Target, a bacterial DNA-binding transcriptional regulator (XRE-family helix-turn-helix domain): MDIDIAFASLLRTLREKNGLSQEKLAEKCDLHRTYISLLERGKRQPSLNVLYKLAIGLDISLSNMMSELETKLSDKNENS

Starting 90-residue minibinder: GEEVLRVPIDIVANSKSEEELFAGLRAELPEFSAEVVRATAMYLWDIAENGDKMYNGEEYPYEVNGRTYLVRQGSDDDEDYAVIRVRLAQ

Predicted complex (target, then binder):
């Protein structure tokens, strides 16, 4: 699985689990909402700074977020 | 004053350059002037490239044809769109 697509899927999953809209997550993270939207489409690669901001806003440690990413990367590809 | 553009995010996501984004916005939003669309494209491309250094609620200036446009994000609950507000800086 492409890491950009895997992260996009993880980000959306974590955001929805927290009951947050893209706009509310952007507010919590001090990030632009449009940038969150681009990340969730797998069209941009987050910097380390962005990953850290997202982890804080999603109430998850950076290490746990990366562990969940690794889990998604180990999943079998699904036909669309 | 202030122009309010409702931009489908997929146009931004699928553009490979600022110029391609501008062309897509001109086609999608024909009711807006070339200058307003250019400022909007410059802003959205900045977000796509530098979004970790740009902040909600801030106005950013863009020069188009010797005039300065101030651009900011508006609010929209629809994940598929970005609301962009553009005003001439004078």
């Amino acid at each position: 699985m492409d890491i950009d697509i895997a992260f996009a899927s993880l980000l959306r999953t974590l955001r929805e689990k927290n009951g947050l809209s893209q706009e509310k997550l952007a507010e919590k993270c001090d990030l632009h909402r449009t940038y969150i939207s681009l990340l969730e489409r797998g069209k941009r690669q987050p910097s380390l700074n962005v990953l850290y901001k997202l982890a804080i806003g999603l109430d998850i440690s950076l290490s746990n977020m990366m562990s969940e990413l690794e889990t998604k990367l180990s999943d079998k590809n699904e036909n669309s | 004053g202030e122009e309010v553009l409702r931009v489908p995010i997929d146009i931004v996501a699928n553009s490979k350059s600022e110029e391609e984004l501008f062309a897509g916005l001109r086609a999608e939003l024909p009711e807006f002037s070339a200058e307003v669309v250019r400022a909007t494209a410059m802003y959205l491309w900045d977000i796509a490239e530098n979004g970790d250094k740009m902040y909600n609620g801030e106005e950013y200036p863009y020069e188009v044809n010797g005039r300065t446009y101030l651009v900011r994000q508006g609010s929209d609950d629809d994940e598929d769109y970005a609301v962009i507000r553009v005003r001439l800086a004078q």

The site centred on target His32 and the helix running from Arg33 to Arg41. Acidic Glu23, Glu27 and Asp30 preceded this stretch, basic Lys43 and Arg44 followed it, and Arg12 and Arg15 came from another helix. The binder faced the site with its first and third helices, two strands and several loops.

All structures were models, and every gain, loss or retention of binding was assessed by computation, not experiment. Each mutant was built on, and compared with, the current lead, meaning the best binder up to that point.

## Mutant 1: p.Gln73Glu

Gln73, in the binder's third strand, hydrogen-bonded to target His32 and Thr34. Exchanging its amide for a carboxylate was predicted to boost binding greatly, and this mutant became the current lead. Glu73 lay against His32 and Arg33, kept a bond to Thr34 and added bonds to the backbone of Arg33 and Thr34. A negative charge probably suits the exposed backbone NH groups at the start of this helix.

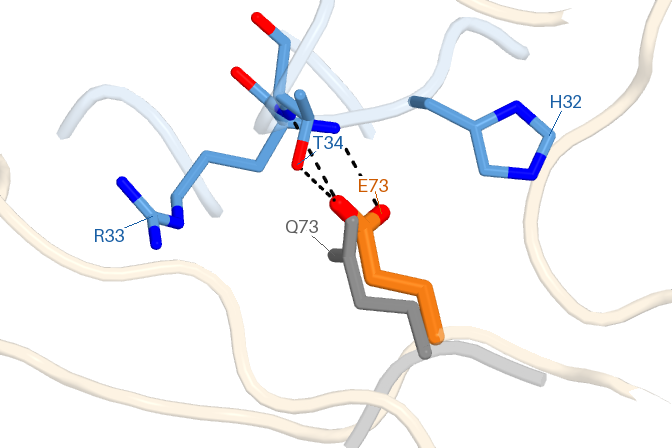
p.Gln73Glu, with the old side chain in gray, the new one in orange and target His32, Arg33 and Thr34 in blue. Dashes in these pictures mark polar contacts in a single prediction; the text follows the consensus of the predictions, so the two can differ.

## Mutant 2: p.Val12Glu

Val12, in the binder's first helix, rested against target Leu38. With glutamate there, predicted binding was far weaker. The complex could not be modelled reliably, plausibly because a charged group had replaced a hydrophobic partner for the leucine.

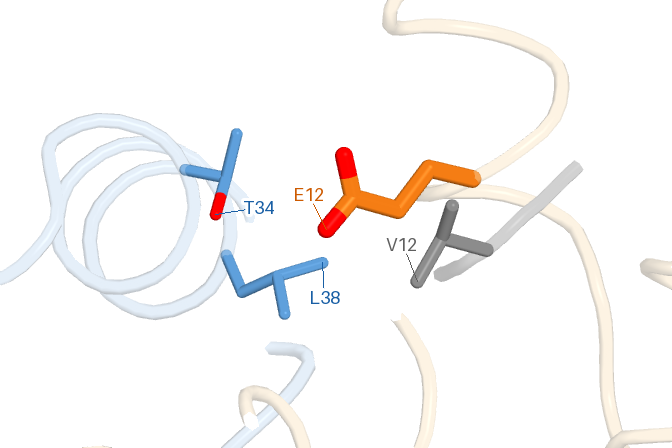
p.Val12Glu with target Thr34 and Leu38.

## Mutant 3: p.Trp45Asp

Trp45, in the binder's third helix, only grazed target Arg44. The aspartate mutant was predicted to bind much worse. Asp45 found no consistent partner, and binder Asn14 lost a hydrogen bond to target Lys43. So marginal a contact hardly explains the drop; the tryptophan may have supported the binder's own fold.

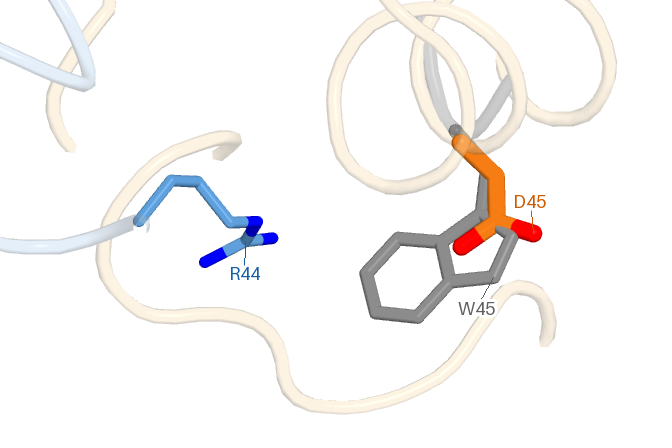
p.Trp45Asp with target Arg44.

## Mutant 4: p.Asn56His

Binder loop residue Asn56 touched target Asp30 and hydrogen-bonded to it and to the Leu31 backbone. Predicted binding was essentially unchanged by histidine, and the current lead stayed. His56 kept those bonds and reached target Ala26 and Glu27, but binder Ser75 lost its bond to target Glu23, perhaps cancelling the gain.

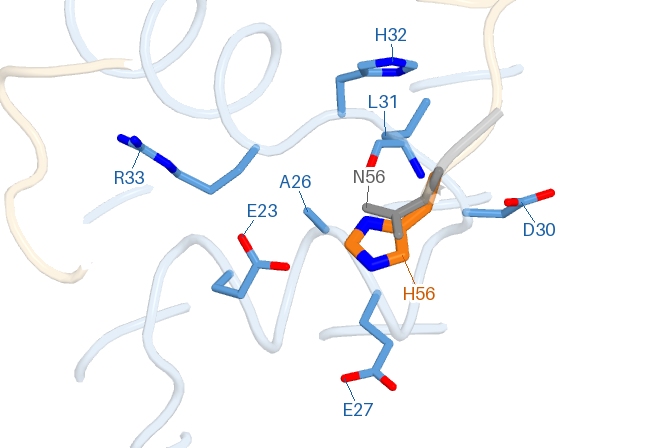
p.Asn56His with target Glu23, Ala26, Glu27 and Asp30 to Arg33.

## Mutant 5: p.Gly51Val/p.Met54Gln/p.Glu79Leu

Among these binder loop residues, Gly51 skimmed target Leu31 and Tyr35, Met54 leaned on His32, and Glu79 formed salt bridges with Arg12 and Arg15. The combination was predicted to diminish binding. Val51 met Tyr35, but Gln54 had no lasting contact and Leu79 could not pair with the arginines. The lost bridges are a likely cost, though no mutation was tested separately.

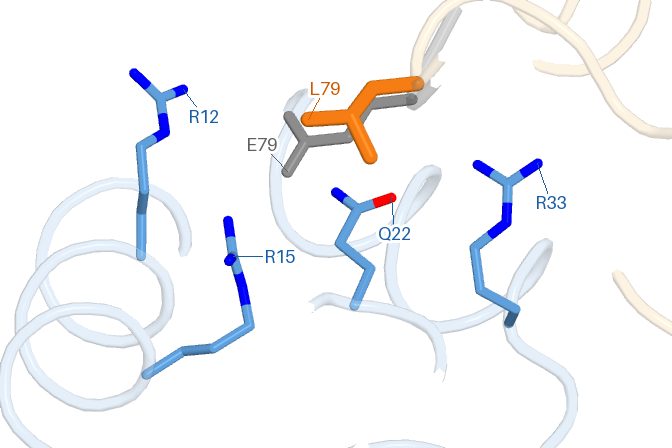
p.Glu79Leu with target Arg12, Arg15, Gln22 and Arg33.

## Mutant 6: p.Ile9Val

Ile9, in the binder's first helix, lay against target Ser37 and Arg41. Shortening it left predicted binding about the same, and the mutation was not kept. Val9 touched Leu38 and Arg41, suggesting that either branched hydrophobic residue could cover this patch.

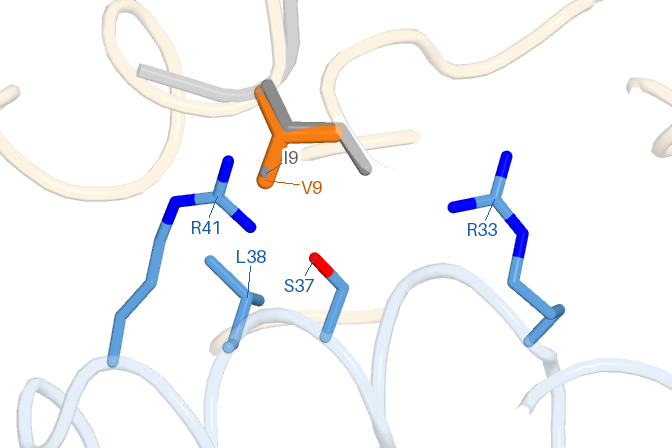
p.Ile9Val with target Arg33, Ser37, Leu38 and Arg41.

## Mutant 7: p.Ala48Leu/p.Tyr55Arg/p.Asp80Asn

Binder Ala48, in the third helix, bonded through its backbone to target Arg44. In the loops, Tyr55 touched target Asp30 and Asp80 formed a salt bridge with Arg41. This mutant was predicted to bind more weakly. Leu48 added contact with Leu38, Arg55 formed a salt bridge with Asp30, and Asn80 held Arg41 by a hydrogen bond alone. These mostly reasonable contacts did not explain the decline.

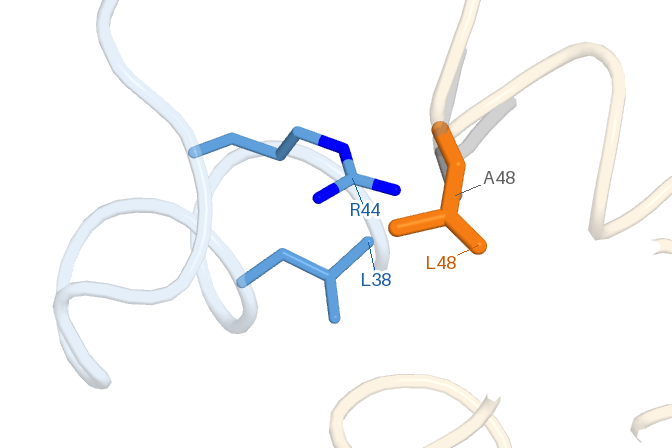
p.Ala48Leu with target Leu38 and Arg44.

## Mutant 8: p.Ala13Gln/p.Asp78Asn/p.Asp80Pro

Ala13, in the binder's first helix, sat against target Lys43. Loop residue Asp78 brushed target Arg33, while Asp80 paired with Arg41. Predicted binding was sharply reduced, and no dependable binding arrangement emerged. Crowding at position 13, two lost negative charges and a proline-constrained loop could each have contributed.

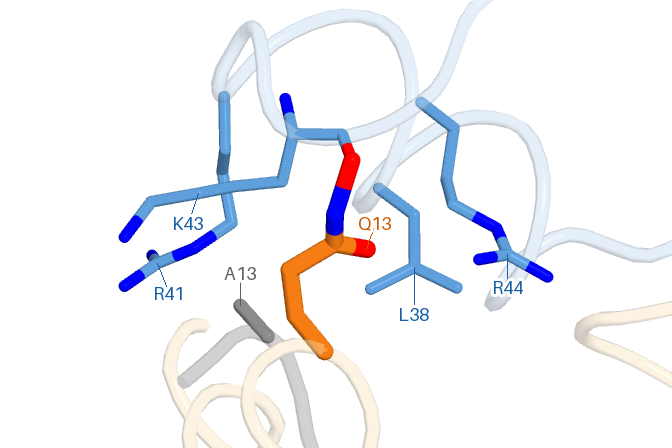
p.Ala13Gln with target Leu38, Arg41, Lys43 and Arg44.

## Mutant 9: p.Ala13Gln/p.Ile47Ser/p.Glu49Gln

The change at Ala13, beside target Lys43, came here with two in the binder's third helix. Ile47 nestled against target His32, Thr34 and Tyr35, and Glu49 formed a salt bridge with Arg44. The mutant was predicted to bind far worse, and its placement was uncertain. Serine would remove central hydrophobic bulk and Gln49 a charge pair, but their effects could not be separated from that of Gln13.

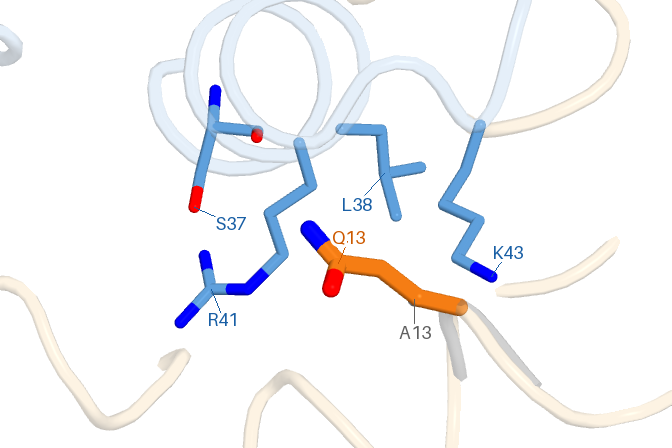
p.Ala13Gln, overlaid on the earlier design's pose, with target Ser37, Leu38, Arg41 and Lys43.

## Mutant 10: p.Ile9Val/p.Ile47Val/p.Glu73Gln

Binder Ile9 touched target Ser37 and Arg41, Ile47 touched His32, Thr34 and Tyr35, and Glu73 bonded to the Arg33 and Thr34 backbone. Together, the three mutations were predicted to diminish binding. Val9 retained Arg41 and Val47 all its neighbours, but Gln73 gave up the backbone bonds. Given mutants 1 and 6, the return to glutamine was the likeliest cause.

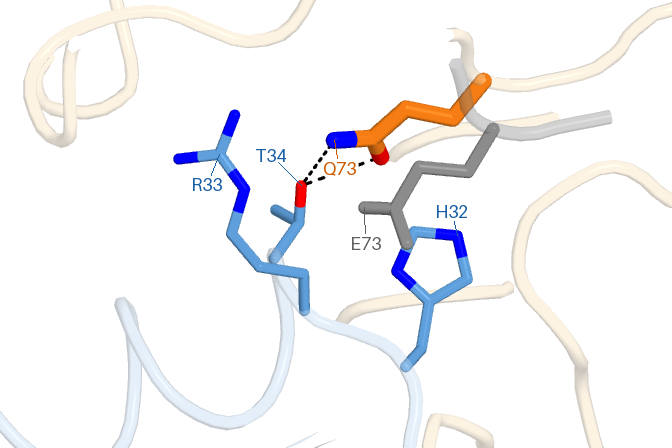
p.Glu73Gln with target His32, Arg33 and Thr34.

## Mutant 11: p.Glu73Met

Binder Glu73 hydrogen-bonded to target Thr34 and the adjoining backbone. With methionine, similar in length but nonpolar, predicted binding was much weaker. Met73 still touched His32 and Arg33 but made no hydrogen bonds, and binder Asn56 lost hold of target Asp30. Filling the space was apparently no substitute for the carboxylate.

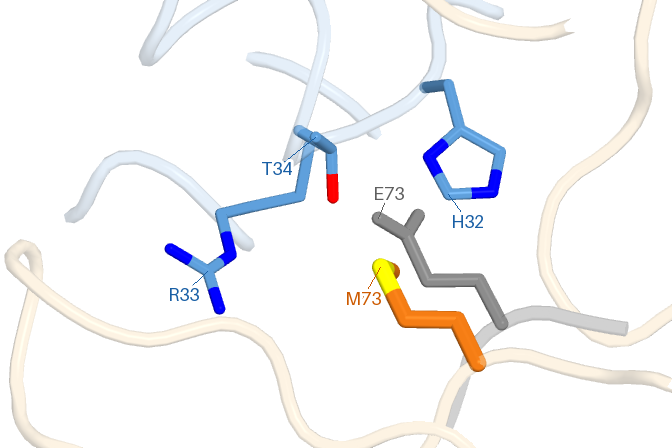
p.Glu73Met with target His32, Arg33 and Thr34.

## Mutant 12: p.Asp10Glu/p.Ser15Glu/p.Asn56Lys

Asp10, in the binder's first helix, formed a salt bridge with target Arg41. Loop residue Ser15 grazed target Arg44, and Asn56 bonded to Asp30 and Leu31. Predicted binding was reduced. Lys56 gained a salt bridge with Glu23 as binder Ser75 lost its bond there, while Glu10 and Glu15 scarcely engaged their arginines. The longer acid at position 10 may have fitted poorly, though it was not tested alone.

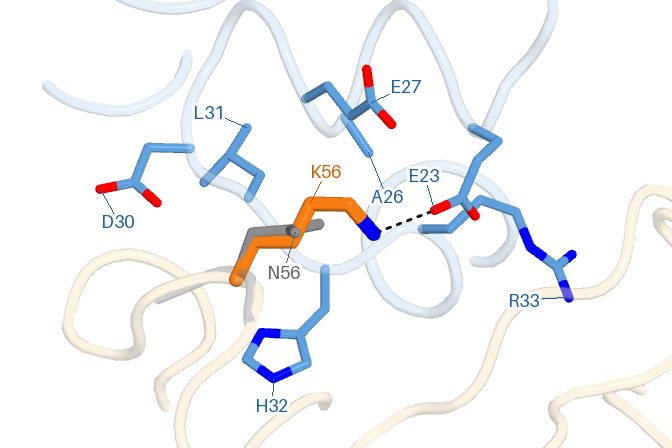
p.Asn56Lys with target Glu23, Ala26, Glu27 and Asp30 to Arg33.

## Mutant 13: p.Leu44Lys/p.Ile47Arg/p.Ser75Thr

In the binder's third helix, Leu44 lightly touched target Thr34 and Ile47 contacted His32, Thr34 and Tyr35. Loop residue Ser75 bonded to target Glu23. The mutant was predicted to bind far more weakly, with no trustworthy model of the complex. Two long, positive side chains probably suited the close-fitting centre of the interface poorly.

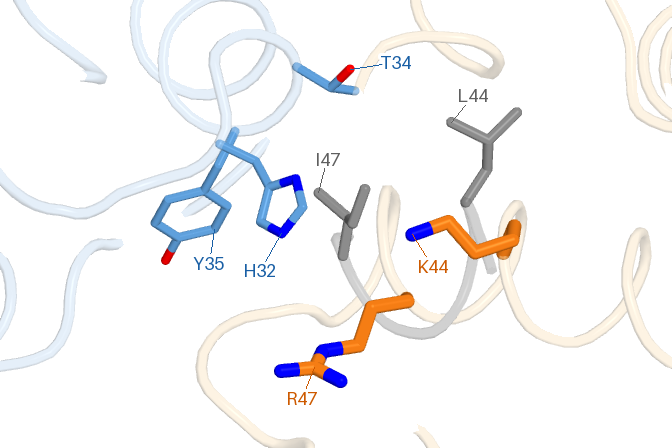
p.Ile47Arg and p.Leu44Lys with target His32, Thr34 and Tyr35.

## Mutant 14: p.Leu44Asn/p.Asp52Ser/p.Ala82Leu

All three binder residues had only light contacts: Leu44 with target Thr34, loop residue Asp52 with the surface around Val50, and fourth-strand Ala82 with Arg33 and Thr34. Changing them was predicted to diminish binding severely. No convincing complex was obtained. The original contacts offered little explanation, but a polar residue at 44 or added bulk at 82 might have disturbed the binder's core.

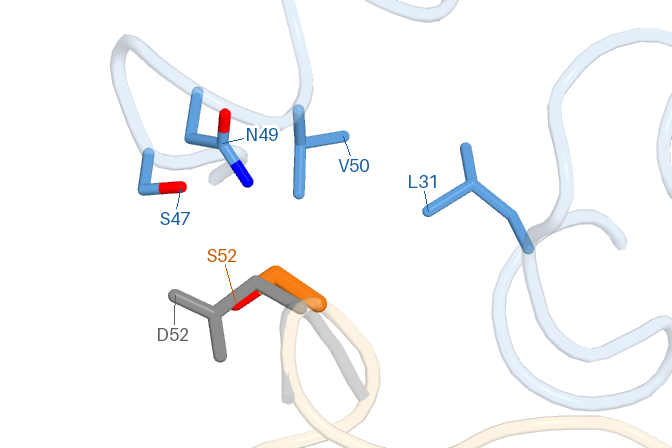
p.Asp52Ser with target Leu31, Ser47, Asn49 and Val50.

## Mutant 15: p.Gly51Pro/p.Tyr55His/p.Asn56His

Within one binder loop, Gly51 skimmed target Leu31 and Tyr35, Tyr55 rested on Asp30, and Asn56 bonded to Asp30 and Leu31. This mutant was predicted to bind more tightly and became the current lead, retaining Glu73.

Pro51 lay against target Tyr35, His55 hydrogen-bonded to Asp30, and His56 touched Ala26 and Glu27 and bonded to Glu23, which binder Ser75 released. Binder Asp52 also gained a bond to target Asn49. Histidines can donate hydrogen bonds to an acidic patch, and proline may have stiffened the loop. Since His56 alone had been neutral, the gain probably required at least one of its companions.

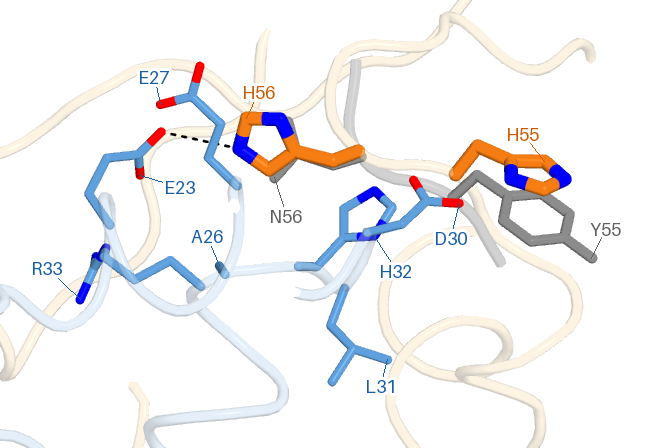
p.Asn56His and p.Tyr55His with target Glu23, Ala26, Glu27 and Asp30 to Arg33.

## Mutant 16: p.Ala13Trp/p.Asp52Thr/p.Asp76Gly

Binder Ala13 adjoined target Lys43, Asp52 bonded to Asn49 and touched Val50, and loop residue Asp76 brushed Arg33. Predicted binding was far weaker. Trp13 spread over Arg41 and Lys43, Thr52 touched Asn49, Val50 and Lys53 without hydrogen bonding, and the Gly76 backbone bonded to Arg33. Binder Asn14 and His56 lost their bonds to target Lys43 and Glu23, respectively. The bulky tryptophan may have shifted the binder, though the other mutations could share the blame.

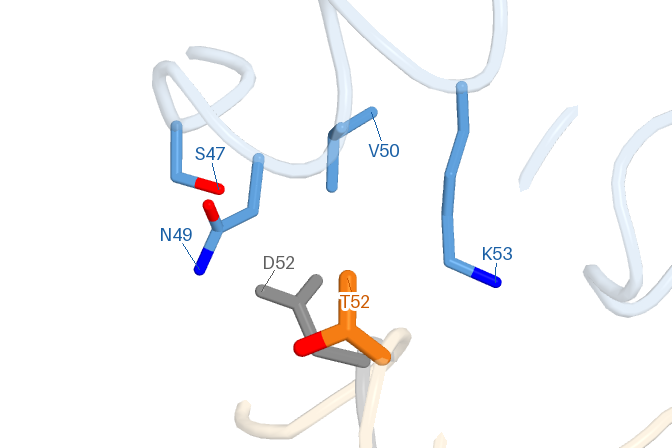
p.Asp52Thr with target Ser47, Asn49, Val50 and Lys53.

## Mutant 17: p.Ala13Leu

Here binder Ala13, next to target Lys43, was changed alone. The leucine mutant was predicted to bind worse. Leu13 contacted Leu38 instead of Lys43. Together with the glutamine and tryptophan combinations, this suggested little room for a larger side chain.

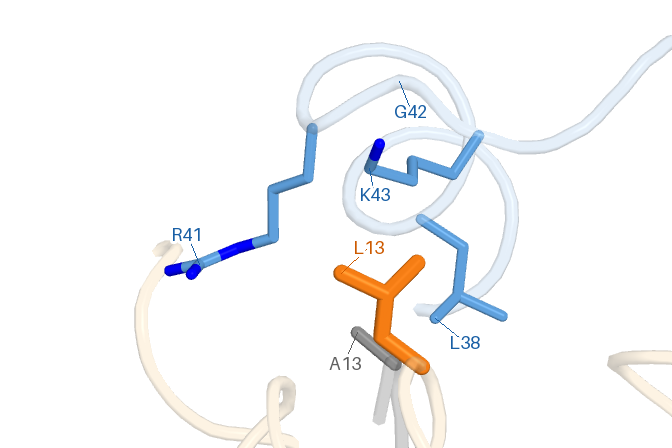
p.Ala13Leu with target Leu38, Arg41, Gly42 and Lys43.

## Mutant 18: p.Asp80Leu

Binder Asp80 formed a salt bridge with target Arg41. Leucine left predicted binding roughly unchanged and was not carried forward. Leu80 only just reached the arginine, so the bridge appeared dispensable, perhaps because binder Asp10 also paired with Arg41. By inference, losing this charge was not the main problem in mutants 7 and 8.

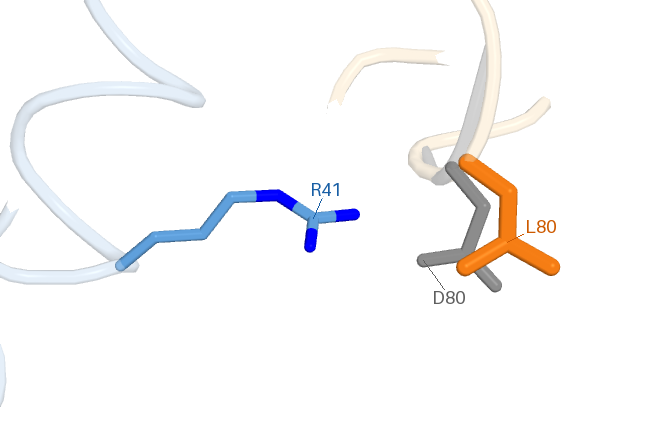
p.Asp80Leu with target Arg41.

## Final design

The best design was mutant 15, carrying p.Gly51Pro/p.Tyr55His/p.Asn56His/p.Gln73Glu. It was predicted to bind far better than the starting binder, and its interface was modelled with confidence.

Final sequence: GEEVLRVPIDIVANSKSEEELFAGLRAELPEFSAEVVRATAMYLWDIAENPDKMHHGEEYPYEVNGRTYLVREGSDDDEDYAVIRVRLAQ

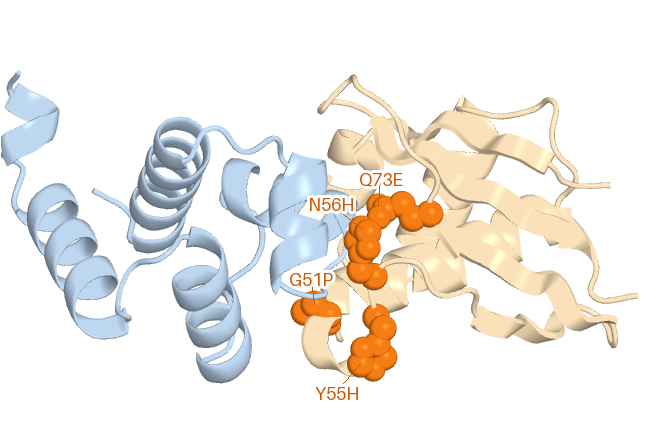
The whole final complex, with the target pale blue, the binder pale orange and side chains that differ from the start as orange spheres.

## What the target wanted from a binder

Most clearly, the predictions favored glutamate at binder position 73, bonding to target Thr34 and the Arg33–Thr34 backbone. Glutamine and methionine were both poor substitutes.

They also favored hydrophobic Val12 against target Leu38, small Ala13 beside Lys43, and retention of Trp45 despite its minimal contact. Position 9 accepted isoleucine or valine. Pro51, His55 and His56 were favored as a set, facing target Tyr35 and the acidic patch of Glu23, Glu27 and Asp30.

Evidence from combined mutations, which was less certain, supported hydrophobic residues at binder positions 44 and 47 near target Thr34. It also supported acids at 10, 49 and 79, paired respectively with target Arg41, Arg44 and the Arg12/Arg15 pair. The acid at 80 was optional.

The predictions argued against a charge at position 12, extra bulk at 13, loss of the carboxylate at 73, and polar or charged replacements for the hydrophobic residues of the binder's third helix.